# Designing a minibinder against a bis(5'-nucleosyl)-tetraphosphatase

How can a small helical protein grip a surface that mixes greasy side chains, exposed backbone and charged groups? Nonpolar patches call for a close fit, while polar groups stripped of water need new partners. This problem arose on the asymmetrical bis(5'-nucleosyl)-tetraphosphatase from Pirellulaceae, at a site built from helices, loops and strands. All structures and binding changes here came from a computational model assessing predicted interfaces, and none was measured.

Target sequence, possibly one domain of the enzyme: MSNRTVVYAAGVLLLTRDEPRKFLLMRHSDRWDLPKGHAEKGEHAYQTALREMEEETGISASEVQLDPGFRYRSTYEVTYRKQPGEVFEKRVTFFLGWIDRPVDIICTEHPESGWIQWHPPHQIQAQAIDPLLQAVAEYLEGSKTEG

Starting binder, 77 residues: MELYEKYGMSEKEYKLFLEELYDILKFKGSKNPEEDIEFILKDEEAFKYYYIFFKNIYLPDEEEWKEKNKLQSKENQ

Here is the predicted structure of the unmutated complex.
């Protein structure tokens, strides 16, 4: 069970409170992703997620309220160029974060990042993105019917 | 009655809750975490948010956090 090296990462899906509701995607060279990154020593996952969000977007942790009812886990195998031949188990935790309105993104690495209108179901990228967006959509619908 | 009692927290659980509440507030840039805690403990809407955060966000992560720190602080592996 613990024979394989585990790497931890965390990220956040940002949704706006205002209408039309939007969410944030980061454009990498060949794919879309969310603000996320590897855990640093001593961090809980929410701290990793908010730190990486600020580093990648310029949005301060103080501007975002994490939804306390949502947490999403994705686990998969990865390899790294600097450790050829070694397979790692990557455990990524995603949170849902609320921000009042879209803000300009201050990002030197991902200039094509942007706010996208929230109209589930989405078919943007089957790997990593669409399943998370669907989970959030189901969560938000379930929250409306919880009594 | 105290809010933590209304929400069914033991005194041991409440102590941990307060420690993590301080850490959350400081992490998010609170200028005066002690004052913010005082407000949160008296305002049920605010208390409920942090209680749910504690139960759904913090506690499920705690096992992995302990494992990460054990590997770094004791085993150094």
């Amino acid at each position: 069970m613990s024979n394989r090296t585990v790497v931890y990462a965390a990220g956040v899906l940002l949704l706006t409170r205002d209408e039309p509701r939007k969410f944030l995607l980061m454009r990498h060279s060949d794919r879309w992703d969310l603000p996320k990154g590897h855990a640093e020593k001593g961090e809980h996952a929410y701290q990793t997620a908010l730190r990486e969000m600020e580093e990648e977007t310029g949005i301060s942790a103080s501007e975002v309220q994490l939804d306390p009812g949502f947490r999403y886990r994705s686990t998969y195998e990865v390899t790294y160029r600097k450790q050829p031949g070694e397979v790692f188990e990557k455990r990524v935790t995603f949170f849902l974060g609320w921000i009042d309105r879209p803000v300009d993104i201050i990002c030197t690495e991902h200039p094509e990042s942007g706010w996208i209108q929230w109209h589930p179901p989405h078919q943007i990228q089957a790997q990593a993105i669409d399943p998370l967006l669907q989970a959030v959509a189901e969560y938000l619908e379930g929250s409306k019917t919880e009594g | 009655m105290e809010l933590y009692e209304k929400y069914g927290m033991s005194e041991k659980e409440y102590k941990l809750f307060l420690e993590e509440l301080y850490d959350i507030l400081k992490f998010k840039g609170s200028k005066n975490p002690e004052e913010d805690i005082e407000f949160i403990l008296k305002d049920e809407e605010a208390f409920k948010y942090y209680y749910i955060f504690f139960k759904n966000i913090y506690l499920p992560d705690e096992e992995e956090w302990k494992e990460k720190n054990k590997l770094q602080s004791k085993e150094n592996q």

The binder faced the target with its second and fourth helices. Each variant was made from, and compared with, the best design so far, called the working design.

## 1. Position 49

Mutating binder tyrosine 49 to asparagine gave a far poorer predicted binder. From helix 4, Tyr49 had lain against target Gln65 and Pro68 and hydrogen-bonded to the backbone of Leu66. The variant could not be placed reliably. Asparagine can form hydrogen bonds, but probably lacked the reach and broad face to serve this loop.

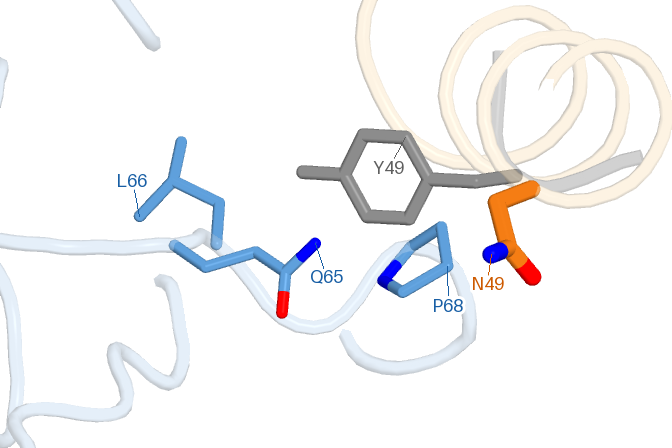
Tyrosine 49 to asparagine, overlaid on the earlier pose near target Gln65, Leu66 and Pro68, with the old side chain gray, the new one orange and the target blue. Dashes in these pictures mark polar contacts in a single prediction; a bond that most other predictions lack is treated as absent in the text.

## 2. Position 72

With binder glutamine 72 changed to lysine, the modelled interaction got much weaker. Gln72, late in helix 4, had rested against target Lys41. The new lysine found no lasting partner and the binder shifted, possibly because the two positive charges repelled.

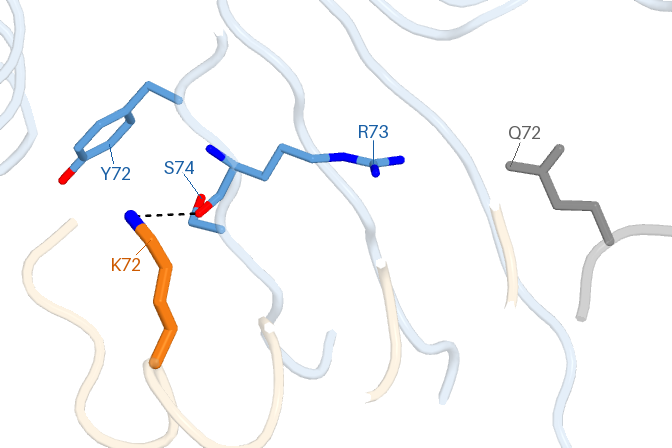
Glutamine 72 to lysine, with the old binder overlaid on the new pose, near target Tyr72, Arg73 and Ser74.

## 3. Position 4

Changing binder tyrosine 4 to tryptophan left the variant far behind in the prediction. Neither residue, in helix 1, touched the target consistently, although binder Glu64 lost its packing against target Tyr8. The contacts did not explain so large an effect.

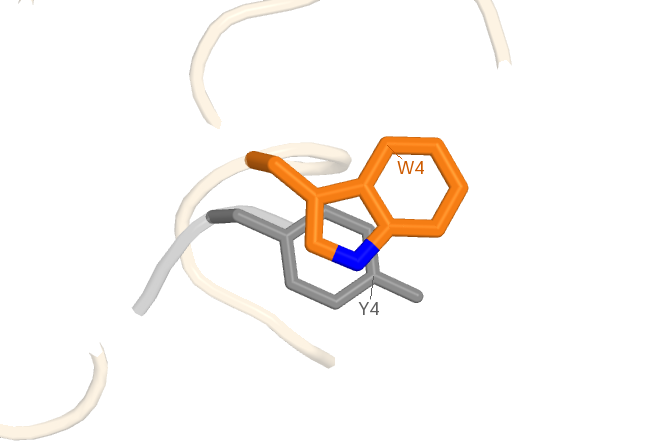
Tyrosine 4 to tryptophan, with no target residue close enough to draw.

## 4. Position 28

Predicted binding was much weaker after mutating binder lysine 28 to tyrosine. From helix 2, Lys28 had hydrogen-bonded to the backbone of target Ala61 and Val64. Tyrosine leaned on target Leu50 instead, the pose moved, and binder Glu64 lost both target Tyr8 and its salt bridge to Arg91. A rigid ring may have fitted poorly where a flexible chain had lain.

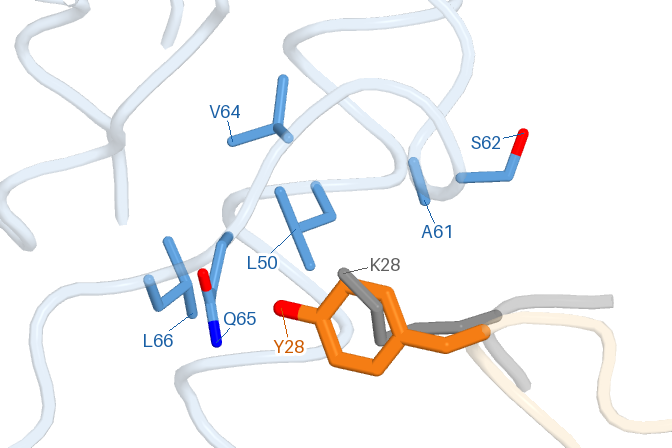
Lysine 28 to tyrosine, near target Leu50, Ala61 and Val64.

## 5. Position 57

The mutation of binder isoleucine 57 to valine was inferior by the score. Ile57, in helix 4, had spanned target Tyr46, Pro68 and Phe95. Valine, one carbon smaller, kept Pro68 and Phe95 but missed Tyr46, suggesting that covering this ring mattered.

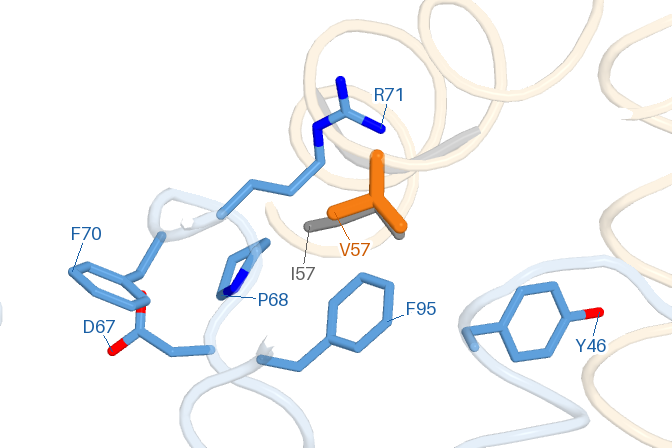
Isoleucine 57 to valine, near target Tyr46, Pro68 and Phe95.

## 6. Position 62

Mutating binder glutamate 62 to histidine gave a better predicted binder. Both side chains only grazed target His44, but the neighbouring binder Asp61 gained a salt bridge to target Arg71. Removing an adjacent negative charge may have helped Asp61 settle into that pairing. His62 was carried forward in the working design.

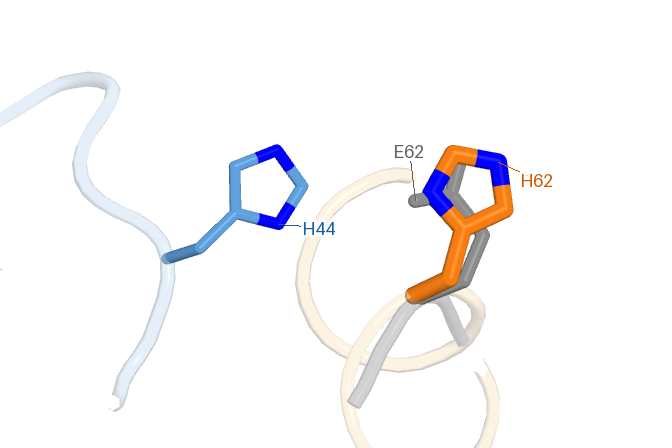
Glutamate 62 to histidine, beside target His44.

## 7. Position 53

When binder phenylalanine 53 became leucine, the modelled interaction got far weaker. Phe53, in helix 4, had packed against target Tyr46 and Leu66, whereas leucine met only Pro68. The smaller side chain probably left that hydrophobic patch underfilled.

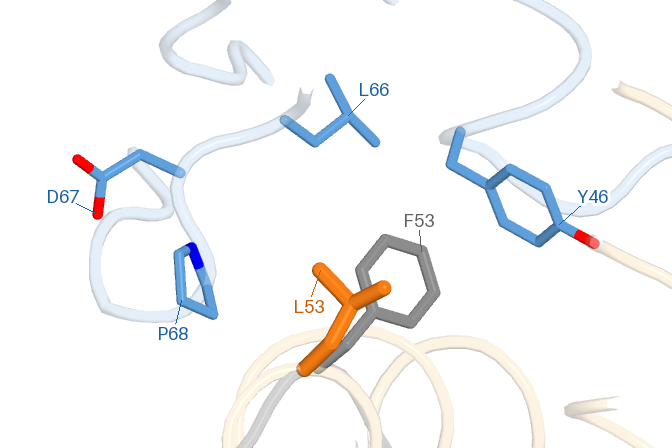
Phenylalanine 53 to leucine, near target Tyr46, Leu66 and Pro68.

## 8. Positions 27 and 53

Changing binder phenylalanine 27 to methionine and phenylalanine 53 to tyrosine produced a much poorer predicted binder. Phe27, in helix 2, had covered target Gln47 and Leu50, and Phe53 had covered Tyr46 and Leu66. No dependable pose emerged. Losing a flat ring or burying a hydroxyl could each have been costly, but the two effects could not be separated.

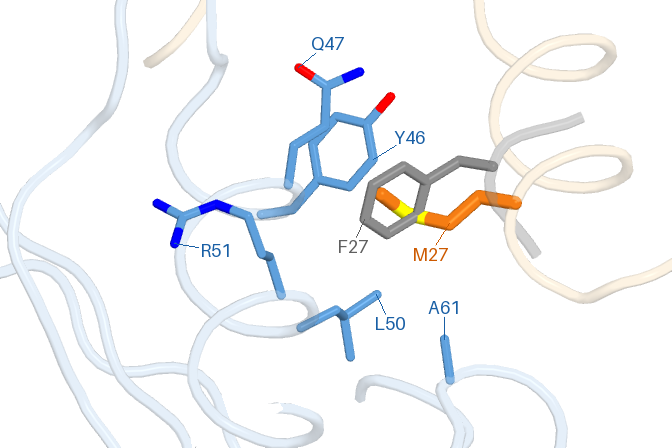
Phenylalanine 27 to methionine, near target Tyr46, Gln47 and Leu50.

## 9. Position 56

The variant taking binder asparagine 56 to tyrosine came out far behind in the prediction. Asn56, in helix 4, had hydrogen-bonded to the backbone of target Pro68, and without it the binder's placement was uncertain. A short amide suits nearby backbone, whereas tyrosine was probably too long to reproduce the bond.

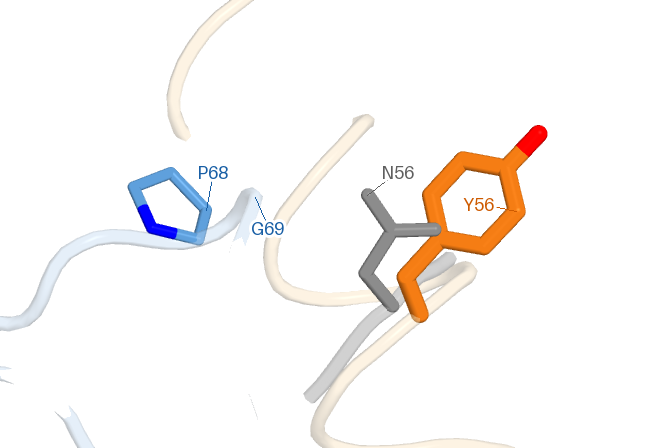
Asparagine 56 to tyrosine, near target Pro68 and Gly69.

## 10. Positions 24 and 73

Mutating binder isoleucine 24 to phenylalanine and serine 73 to proline left predicted binding about the same. In helix 2, Phe24 packed on target Tyr46 as isoleucine had, and binder Lys28 gained packing against target Ala61. Position 73 had no stable target contact either way. The pair seemed tolerated but was not kept.

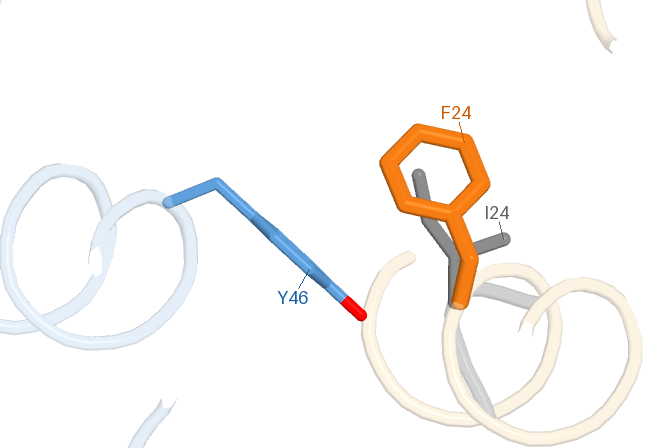
Isoleucine 24 to phenylalanine, beside target Tyr46.

## 11. Position 75

The score hardly changed on mutating binder glutamate 75 to leucine. Near the end of helix 4, neither residue engaged the target steadily, so the added hydrophobic surface apparently had nothing to cover. Glu75 stayed.

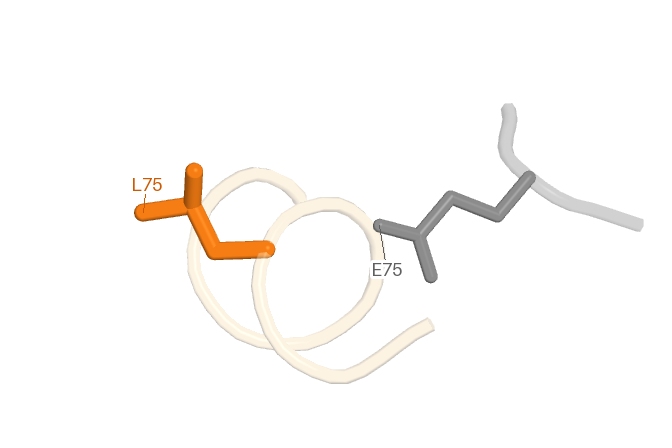
Glutamate 75 to leucine, with the old binder overlaid on the new pose and no target residue close enough to draw.

## 12. Positions 53 and 58

With binder phenylalanine 53 changed to leucine and tyrosine 58 to leucine, predicted binding was stronger. Position 53 again traded target Tyr46 and Leu66 for Pro68, but position 58, also in helix 4, moved from target His44 onto Tyr46. Binder Phe27 also reached Tyr46, while binder Asp61 gained packing on His44 and a hydrogen bond to the Tyr46 backbone. Binder Glu64 lost its salt bridge to target Arg91.

Leu53 alone had fared badly on the same working design, so Leu58 made the difference, plausibly by restoring cover over Tyr46. Leu58 was never tested alone, leaving open whether it needed Leu53. Both joined His62 in the working design.

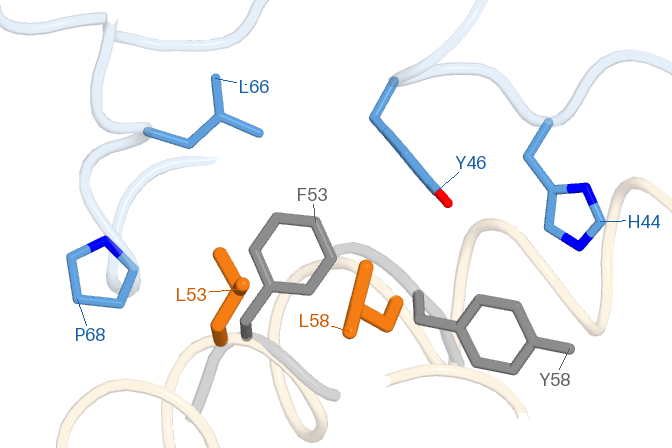
Phenylalanine 53 to leucine and tyrosine 58 to leucine, near target His44, Tyr46, Leu66 and Pro68.

## 13. Positions 27 and 60

Mutating binder phenylalanine 27 to tyrosine and proline 60 to isoleucine was far inferior by the score. Phe27 had contacted target Tyr46, Gln47 and Leu50, and Pro60 had rested on target Arg71. The model found no convincing arrangement for the variant. An added hydroxyl could have disturbed the packing, or removing proline could have reshaped helix 4, but neither mutation was isolated.

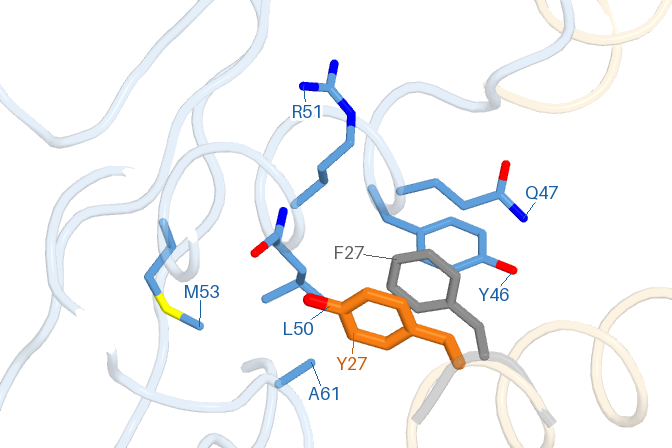
Phenylalanine 27 to tyrosine, overlaid on the earlier pose near target Tyr46, Gln47 and Leu50.

## 14. Position 28

Changing binder lysine 28 to methionine came out roughly level in the prediction. Lys28 had packed on target Ala61 and hydrogen-bonded to the Val64 backbone. Methionine gave up the bond but packed on both Ala61 and Leu50, while binder Asp61 lost its packing on target Tyr46. Set beside the earlier tyrosine, this suggested that a slender, flexible shape mattered more than charge. Lys28 was retained.

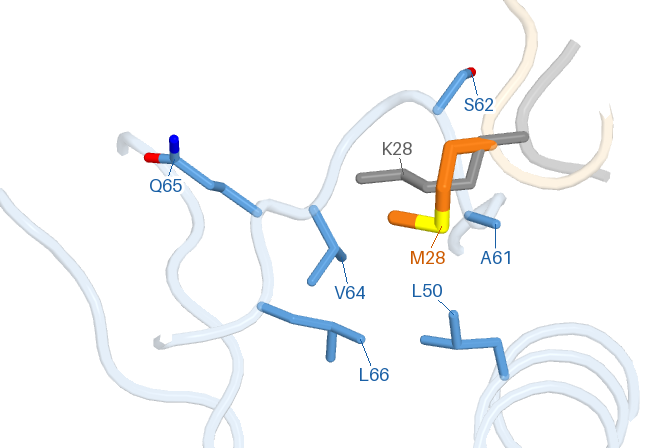
Lysine 28 to methionine, near target Leu50, Ala61 and Val64.

## 15. Position 57

On this working design, mutating binder isoleucine 57 to valine left the modelled interaction essentially unchanged. Ile57 now touched only target Pro68 and Phe95, and valine kept Phe95. With binder Leu58 covering target Tyr46, the extra carbon probably mattered less than in variant 5. Ile57 nevertheless remained.

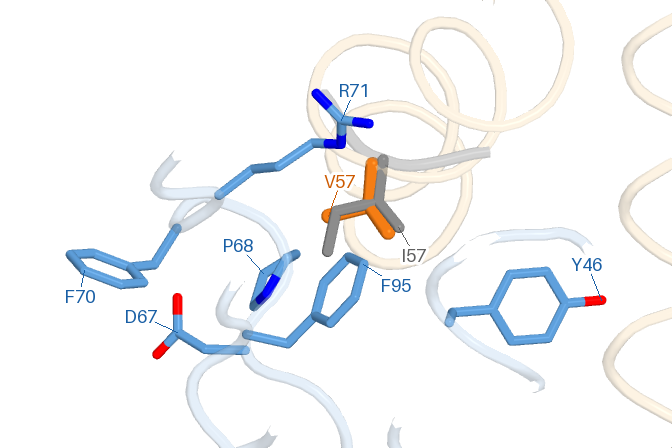
Isoleucine 57 to valine, near target Tyr46, Pro68 and Phe95.

## 16. Position 68

Predicted binding was weaker with binder lysine 68 changed to isoleucine. From helix 4, Lys68 had laid its chain against target Tyr8 and hydrogen-bonded to the Glu43 backbone. Isoleucine kept the packing but had no amine for the bond, a likely source of the loss. Binder Pro60 and Asp61 also lost packing on target Arg71 and Tyr46, respectively.

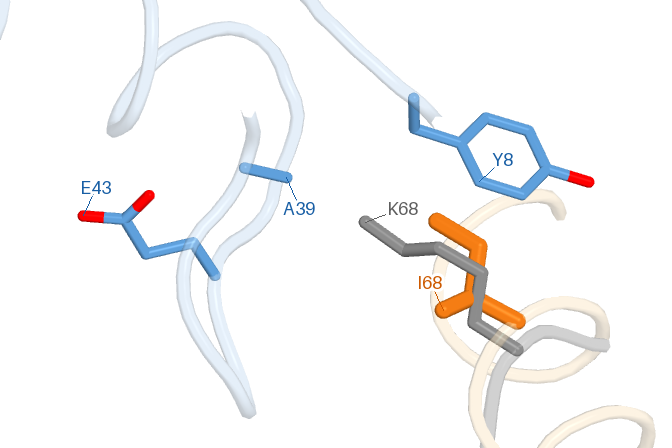
Lysine 68 to isoleucine, near target Tyr8, Ala39 and Glu43.

## 17. Position 57

Mutating binder isoleucine 57 to leucine made a far poorer predicted binder. Ile57 had fitted against target Pro68 and Phe95, whereas the variant had no reliable pose. Isoleucine and valine branch at the beta carbon and leucine branches one carbon farther out, so shape probably counted for more than size.

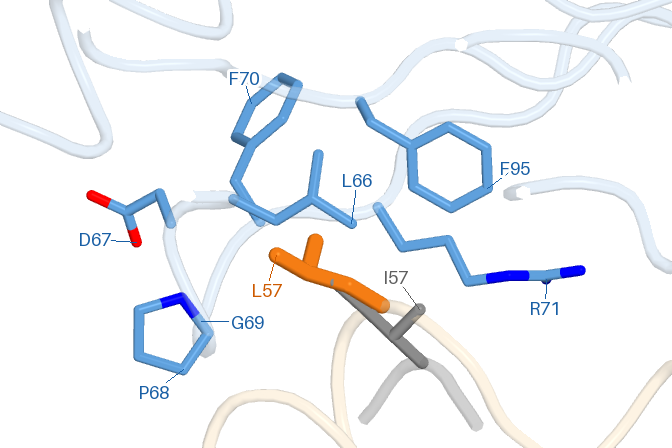
Isoleucine 57 to leucine, overlaid on the earlier pose near target Pro68 and Phe95.

## The resulting design

The best design overall was variant 12, carrying Leu53, Leu58 and His62. It came out far ahead of the start in the prediction, with a confidently modelled interface.

Final binder sequence: MELYEKYGMSEKEYKLFLEELYDILKFKGSKNPEEDIEFILKDEEAFKYYYILFKNILLPDHEEWKEKNKLQSKENQ

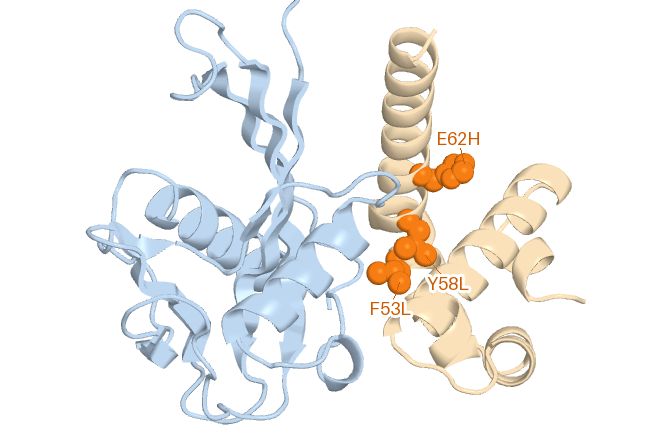
The whole final complex, with the target pale blue, the binder pale orange and the side chains differing from the start as orange spheres.

## What this target wanted

The predictions favored hydrophobic cover over target Tyr46, supplied by binder Ile24, Phe27 and Leu58, and over Pro68, supplied by Tyr49, Ile52, Leu53 and Ile57. Leu53 was favored only alongside Leu58. Position 57, facing target Phe95, preferred a beta-branched side chain, and position 28 a long, flexible one.

Around this core, the predictions favored polar groups that reached target backbone: binder Tyr49 to Leu66, Asn56 to Pro68 and Lys68 to Glu43. Binder Asp61 and Glu64 paired with target Arg71 and Arg73, and Trp65 bonded to the Gly42 backbone, though none was mutated. Histidine was preferred to glutamate at binder position 62.

On the binder, the predictions argued against shortening Tyr49, placing tyrosine at 28 or 56, and introducing leucine at 57, isoleucine at 68, lysine at 72 or tryptophan at 4. Above all, they favored keeping target Tyr46 well covered, even when the job passed from one binder residue to another.